The target was a STAS domain-containing protein from Streptomyces. Its site combined a largely helical surface, rich in aliphatic side chains, with loops carrying acidic and aromatic residues.

Target sequence: MSGLVHTEDATMIDGSPPASAGHLHTYRTQGHLVLEFHGEIDVSAALDMAPALDAHTARPALTAIIDLSHVEFFDCSGLRLLCRARRRILEHSGQLQLVCAHPLTLQILRVTGLYPVFAPVPRLADALDRPDTEAG

The starting design was a 68-residue minibinder: MDLMEPAEASFKFFVALYRGSSQEELRRAYREYEKYLDALDSLSPEEVEEYSRLTREAREEAKEIARQ

All structures were computer models, and every binding effect was predicted from those modelled interfaces rather than measured.

At the start, binder helix 1 lay against the target's Phe73, Asp75, Leu104, Gln107 and Ile108. Helix 2 ran from target Val111 past Cys76 to Arg80, and helix 3 reached Glu40, Val43, Ser44 and Leu47. Each candidate was built on, and compared with, the baseline, meaning the best design so far. All substitutions were in the binder.

The first candidate combined p.Phe14Glu in helix 1 with p.Arg59Glu in helix 3, and predicted binding was far weaker. Phe14 had packed against target Phe73 and Asp75, while Arg59 had formed a salt bridge with target Glu40. Both glutamates found backbone hydrogen bonds, but Glu14 sat near the target's Asp75 and Glu59 near its Asp42 and Asp75. The binder shifted, plausibly because like charges repelled.

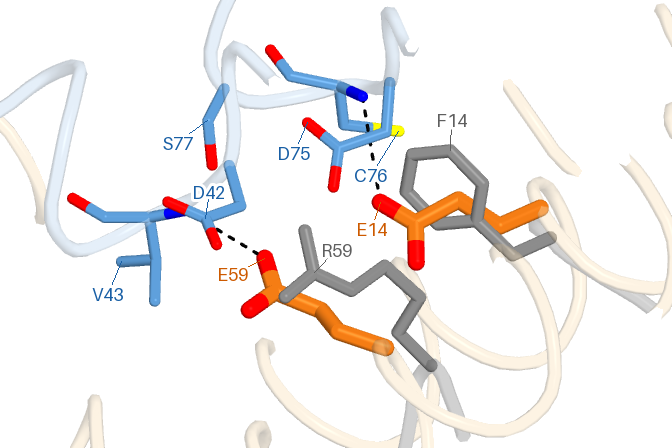
Substitutions p.Phe14Glu and p.Arg59Glu near target Asp42, Val43, Asp75 and Cys76, with the old binder overlaid on the new pose, old side chains gray, new ones orange and target residues blue. Dashes in these pictures mark polar contacts in a single prediction; the text counts only contacts that most of the models share.

Together, p.Leu40Gln in helix 2 and p.Ser52His in helix 3 were predicted to impair binding severely. Both original residues had only grazed the target. Gln40 now packed against target Val43 and hydrogen-bonded to Ser77, and His52 hydrogen-bonded to target Asp42. The added contacts did not explain the loss, although partly burying polar groups can cost more than their hydrogen bonds repay.

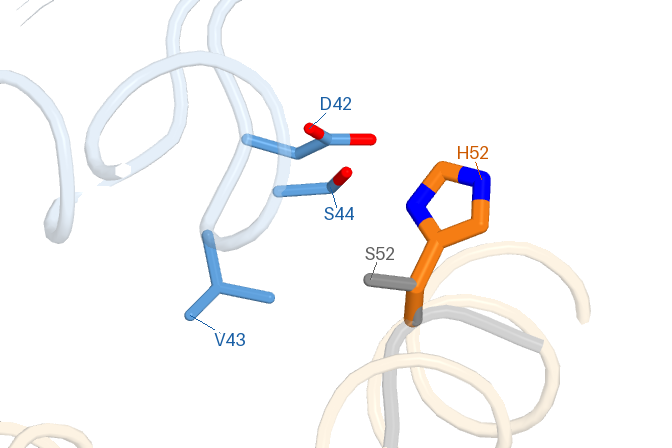
Substitution p.His52 side of the pair, p.Ser52His, beside target Asp42, Val43 and Ser44.

With p.Glu34Asp in helix 2, predicted binding was stronger, and this candidate became the baseline. Neither acid made a steady target contact. Elsewhere, binder Phe13 gained packing against target Cys76, and binder Tyr33 packed against and hydrogen-bonded to target Asp75. The effect was presumably indirect, but the same contacts had appeared in the previous candidate, so they were not a sufficient explanation.

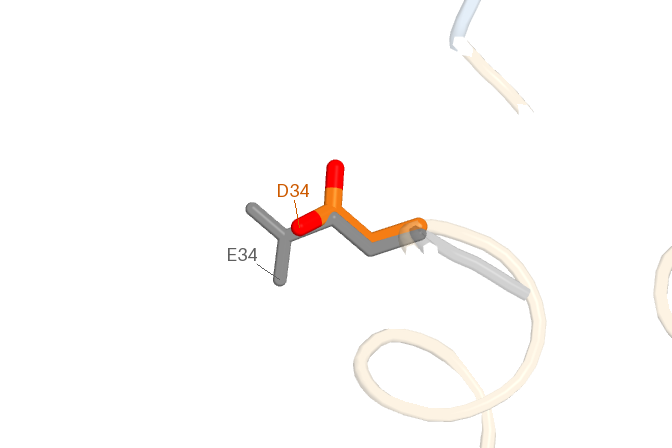
Substitution p.Glu34Asp, with no target residue close enough to be drawn.

The p.Phe14Met candidate underperformed in silico. Methionine still reached target Phe73 but no longer Asp75, and binder Tyr33 lost its hold on Asp75 too. A flexible chain may have supported this corner of the interface less well than the ring had.

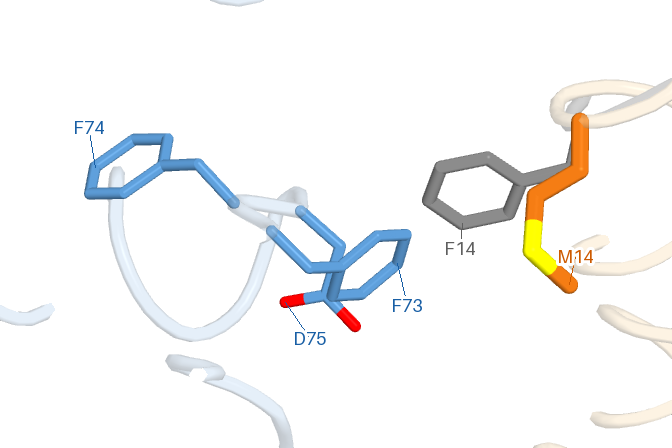
Substitution p.Phe14Met beside target Phe73, Phe74 and Asp75.

In helix 2, p.Leu37Met was predicted to weaken binding sharply. Methionine kept leucine's packing against target Cys76 and Arg80 and added Ser77. However, binder Tyr33 lost target Asp75 and binder Arg27 stopped packing against target Val111, suggesting that in these surroundings the longer chain unsettled the helix.

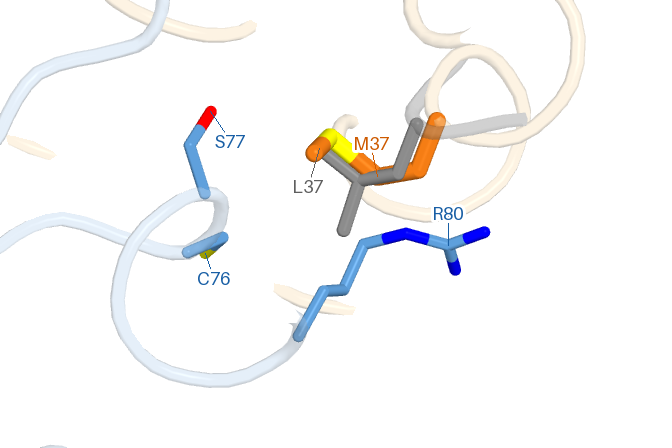
Substitution p.Leu37Met beside target Cys76, Ser77 and Arg80.

Predicted binding was much weaker with p.Tyr51Leu and p.Arg56Val, both in helix 3. Tyr51 had rested against target Val43, whereas leucine made no steady contact. Position 56 was marginal before and after. The binder moved and its Val48 left target Ser44, consistent with a loosened helix 3, though neither substitution could be blamed alone.

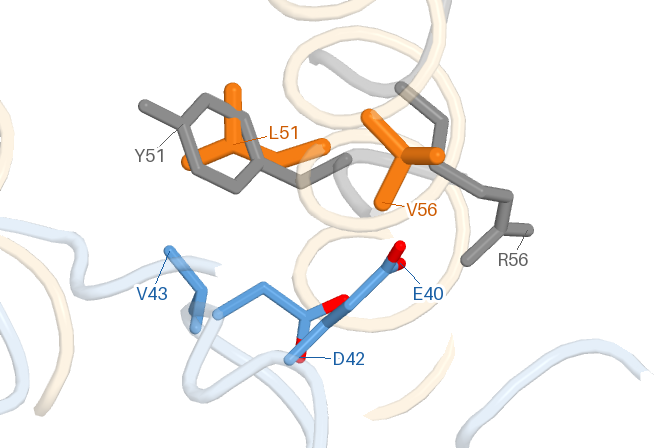
Substitutions p.Tyr51Leu and p.Arg56Val near target Glu40, Asp42 and Val43.

A candidate carrying p.Leu26Trp and p.Arg27Trp in helix 2 underperformed badly in silico. Leu26 had packed against target Gln107 and Val111, and Arg27 had both packed against Val111 and hydrogen-bonded to its backbone. The new binder could not be placed reliably, so its contacts were unknown. Adjacent tryptophans may simply have been too bulky.

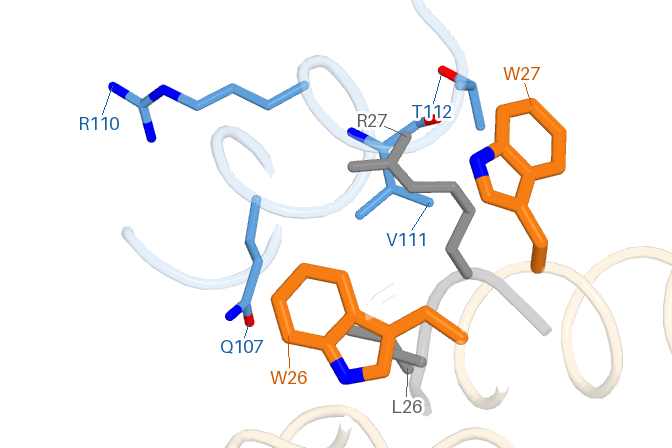
Substitutions p.Leu26Trp and p.Arg27Trp near target Gln107, Arg110, Val111 and Thr112.

The pair p.Asp38Gln and p.Val48His was predicted to impair binding. In helix 2, Asp38 had formed a salt bridge with target Arg80, which neutral glutamine only brushed. In helix 3, His48 kept valine's contact with target Ser44 and added Leu47. The lost charge pairing was a plausible cause, but the two effects were not separated.

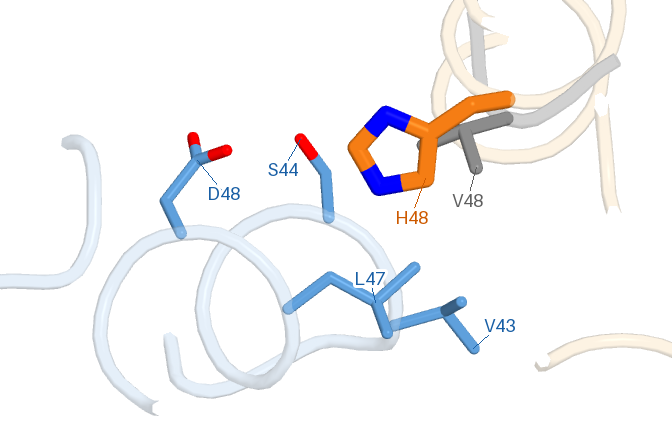
Substitution p.Val48His beside the target's Val43, Ser44, Leu47 and Asp48.

On its own, p.Tyr51Val left predicted binding far weaker. Valine scarcely reached target Val43, and new packing by binder Leu37, Leu40 and Ser52 did not compensate. As with the earlier leucine, the side chain seemed too short to do the tyrosine's work.

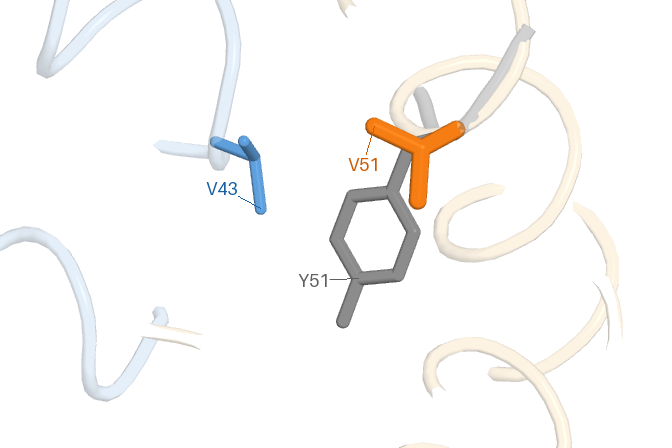
Substitution p.Tyr51Val beside target Val43.

The charge reversal p.Arg27Glu was predicted to weaken binding greatly. Glutamate lost the hydrogen bond to the backbone of target Val111 and hardly met that residue at all. Arginine can donate to a backbone carbonyl and a carboxylate cannot, which probably contributed.

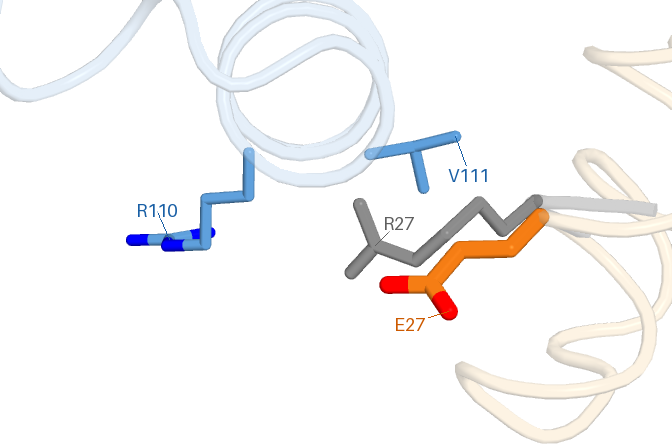
Substitution p.Arg27Glu near target Arg110 and Val111.

Combining p.Leu40Trp with p.Arg56Asn gave much weaker predicted binding. Where leucine had made only glancing contact, Trp40 spread over target Val43, Leu47, Ser77 and Arg80, while Asn56 gained a hydrogen bond to target Asp42. Binder Leu37 lost its packing against Arg80, hinting at crowding, but the contacts did not account for so large a drop.

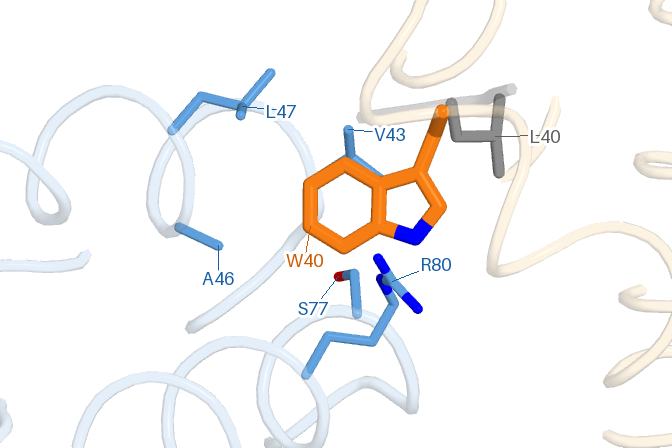
Substitution p.Leu40Trp among target Val43, Ala46, Leu47, Ser77 and Arg80.

The candidate with p.Leu17Ile and p.Arg27Ala underperformed in silico. In helix 1, isoleucine preserved the packing against target Leu104, Gln107 and Ile108. Alanine gave up arginine's hydrogen bond and packing at target Val111. That made position 27 the likelier cause, although an effect of the isoleucine could not be excluded.

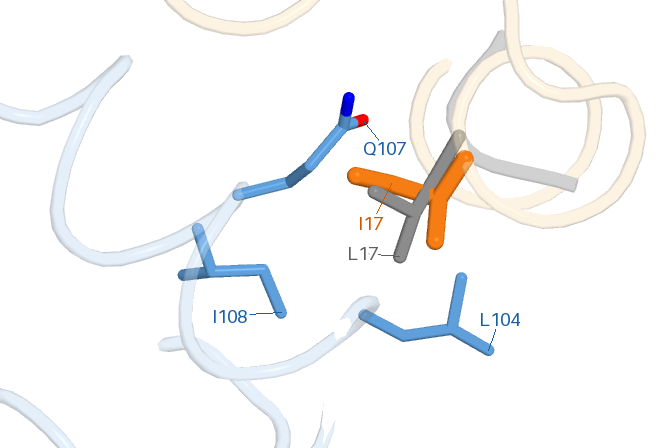
Substitution p.Leu17Ile beside target Leu104, Gln107 and Ile108.

Together, p.Ala7Val and p.Leu37Met were predicted to impair binding heavily. Position 7, in helix 1, had no steady target contact either way, and Met37 met target Cys76 and Arg80 as leucine had. Binder Phe13 lost target Cys76, and binder Tyr33 lost its packing against target Asp75. The result resembled that of the methionine alone.

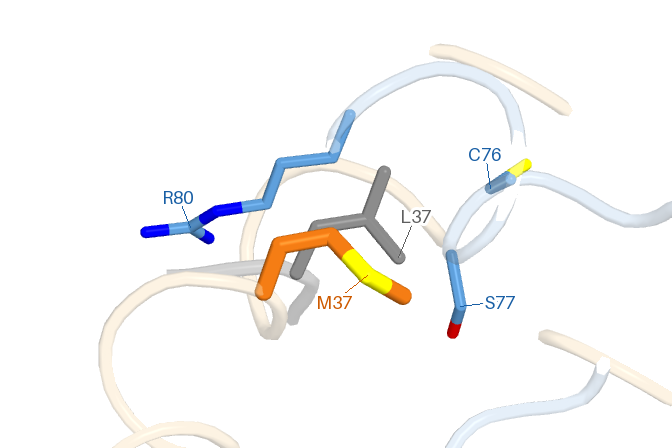
Substitution p.Leu37Met beside target Cys76, Ser77 and Arg80.

The candidate pairing p.Leu37Met with p.Asp41Phe outperformed the baseline in silico and replaced it. Asp41, in helix 2, had formed a salt bridge with target Arg80. Phenylalanine instead packed against target Ala46, Leu47, Ser77 and Arg80, with Met37 alongside on Cys76, Ser77 and Arg80. Binder Asp34 now bridged to Arg80, binder Leu40 settled against target Val43, and binder Gln23 reached target Val111.

Since the methionine alone had been unfavorable, Phe41 evidently made the difference, probably by covering a partly hydrophobic patch while other acids paired with the arginine. It was never tried with Leu37, so whether it needed the methionine remained open.

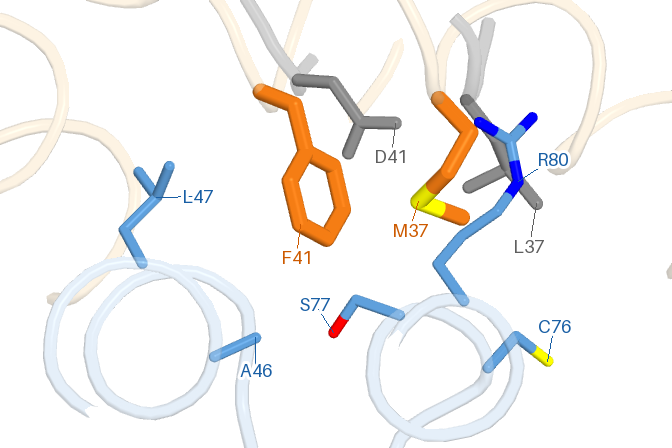
Substitutions p.Leu37Met and p.Asp41Phe among target Ala46, Leu47, Cys76, Ser77 and Arg80.

With p.Phe13Arg and p.Tyr18Arg in helix 1, predicted binding was weaker. Phe13 had packed against target Cys76 and Ile108, and Tyr18 against target Leu104. Neither arginine made a steady contact, the binder shifted, and its Leu17 lost target Leu104 and Gln107. Charged side chains appeared ill suited to this nonpolar surface.

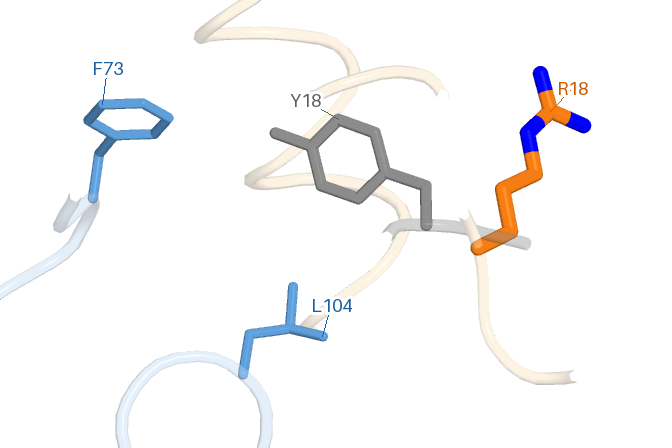
Substitution p.Tyr18Arg near target Phe73 and Leu104.

The combination of p.Phe13Met and p.Met37Gln was predicted to weaken binding drastically. Met13 lost target Ile108 and only skimmed Cys76. Gln37 still packed against target Cys76 and Arg80 and hydrogen-bonded to Ser77, but binder Tyr33 lost its hydrogen bond to target Asp75. Either the missing ring or the added polarity could have been responsible.

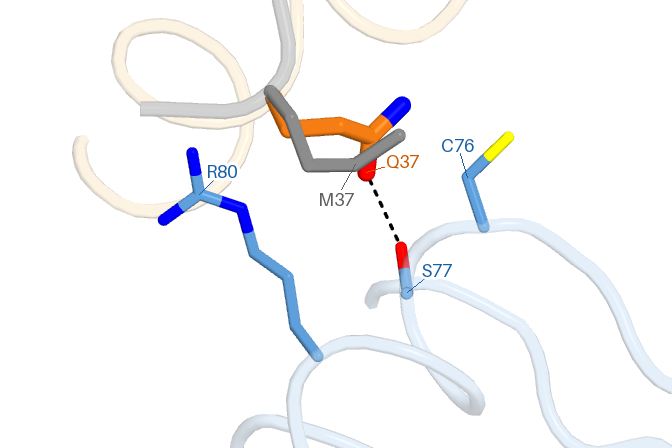
Substitution p.Met37Gln beside target Cys76, Ser77 and Arg80.

Next, p.Arg27Phe was predicted to impair binding. The ring packed against target Val111 but could not supply the backbone hydrogen bond, and binder Tyr33 lost target Asp75. As with glutamate and alanine, the missing donor offered a reasonable explanation, and packing alone seemed insufficient.

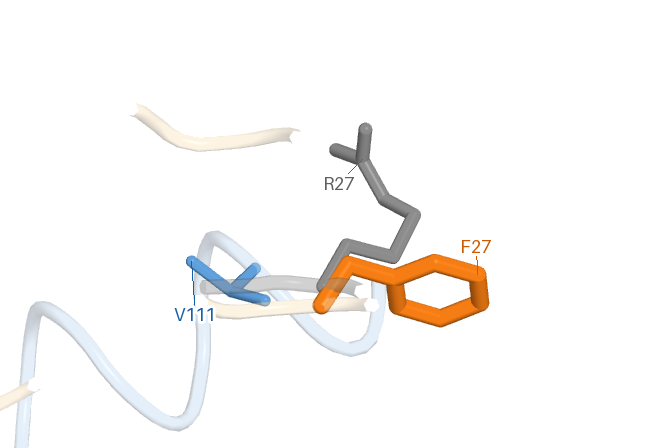
Substitution p.Arg27Phe beside target Val111.

After p.Leu17Ala, predicted binding was far weaker. Alanine retained target Leu104 but lost Gln107 and Ile108, and neighboring contacts rearranged around target Asp75 and Cys76. Trimming the leucine to a methyl group probably left a gap in the hydrophobic packing.

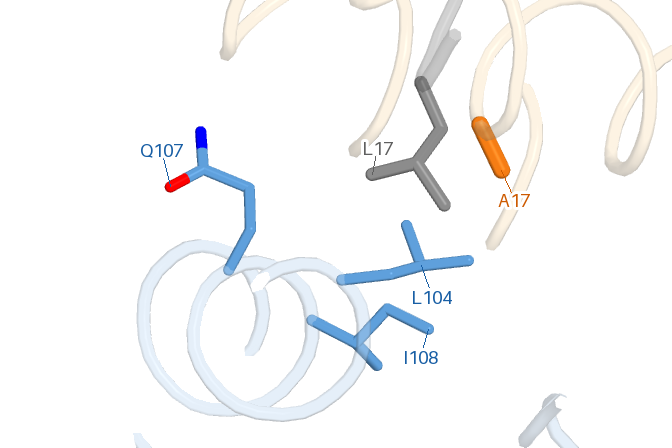
Substitution p.Leu17Ala beside target Leu104, Gln107 and Ile108.

With p.Phe14Leu and p.Asp34Asn, predicted binding was essentially unchanged, and the baseline stayed. Leucine kept target Phe73 but not Asp75, asparagine gave up the salt bridge to target Arg80, and binder Met37 gained a backbone hydrogen bond with that arginine. Unlike the earlier methionine at position 14, this pair left binder Tyr33 on Asp75. Neither the ring nor this salt bridge seemed indispensable, though opposing effects could have cancelled.

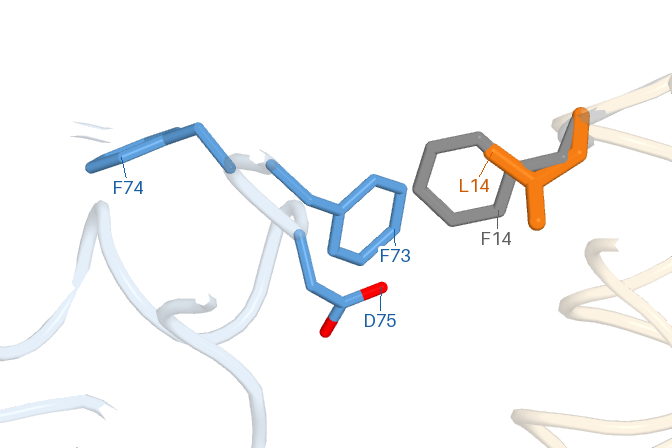
Substitution p.Phe14Leu beside target Phe73, Phe74 and Asp75.

The best design overall carried p.Glu34Asp, p.Leu37Met and p.Asp41Phe. Its interface was modelled with confidence, and its predicted binding was stronger than that of the starting design.

Final sequence: MDLMEPAEASFKFFVALYRGSSQEELRRAYREYDKYMDALFSLSPEEVEEYSRLTREAREEAKEIARQ

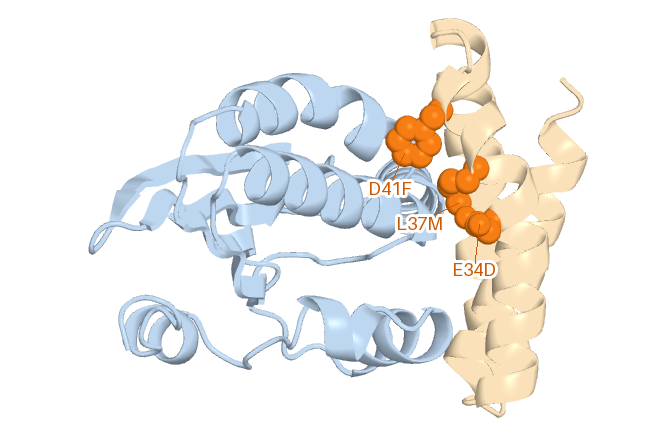
The whole final complex, with the target pale blue, the binder pale orange and side chains that differ from the start as orange spheres.

The predictions favored substantial nonpolar side chains on binder helix 1: Phe13, Leu17 and Tyr18 over the target's Cys76, Leu104 and Ile108, and phenylalanine, or possibly leucine, at position 14 against target Phe73. On helix 2, they favored Leu26 and Arg27 at target Val111, the arginine offering both packing and a backbone hydrogen bond. Binder Tyr33 met target Asp75, and the preferred arrangement around target Arg80 was Phe41 with Met37, supported by the acids Asp34 and Asp38. On helix 3, they favored the long aromatic Tyr51 against target Val43, with Arg59 facing target Glu40.

They disfavored shortening binder positions 17 or 51, replacing Arg27, and introducing Met37 without Phe41. On evidence from paired substitutions only, they also argued against acids facing the target's Asp42 and Asp75, arginines on its hydrophobic patch, tryptophans at binder positions 26 and 27, and glutamine or tryptophan at binder position 40. Extra contacts alone were a poor guide to predicted binding, particularly when established ones were lost nearby.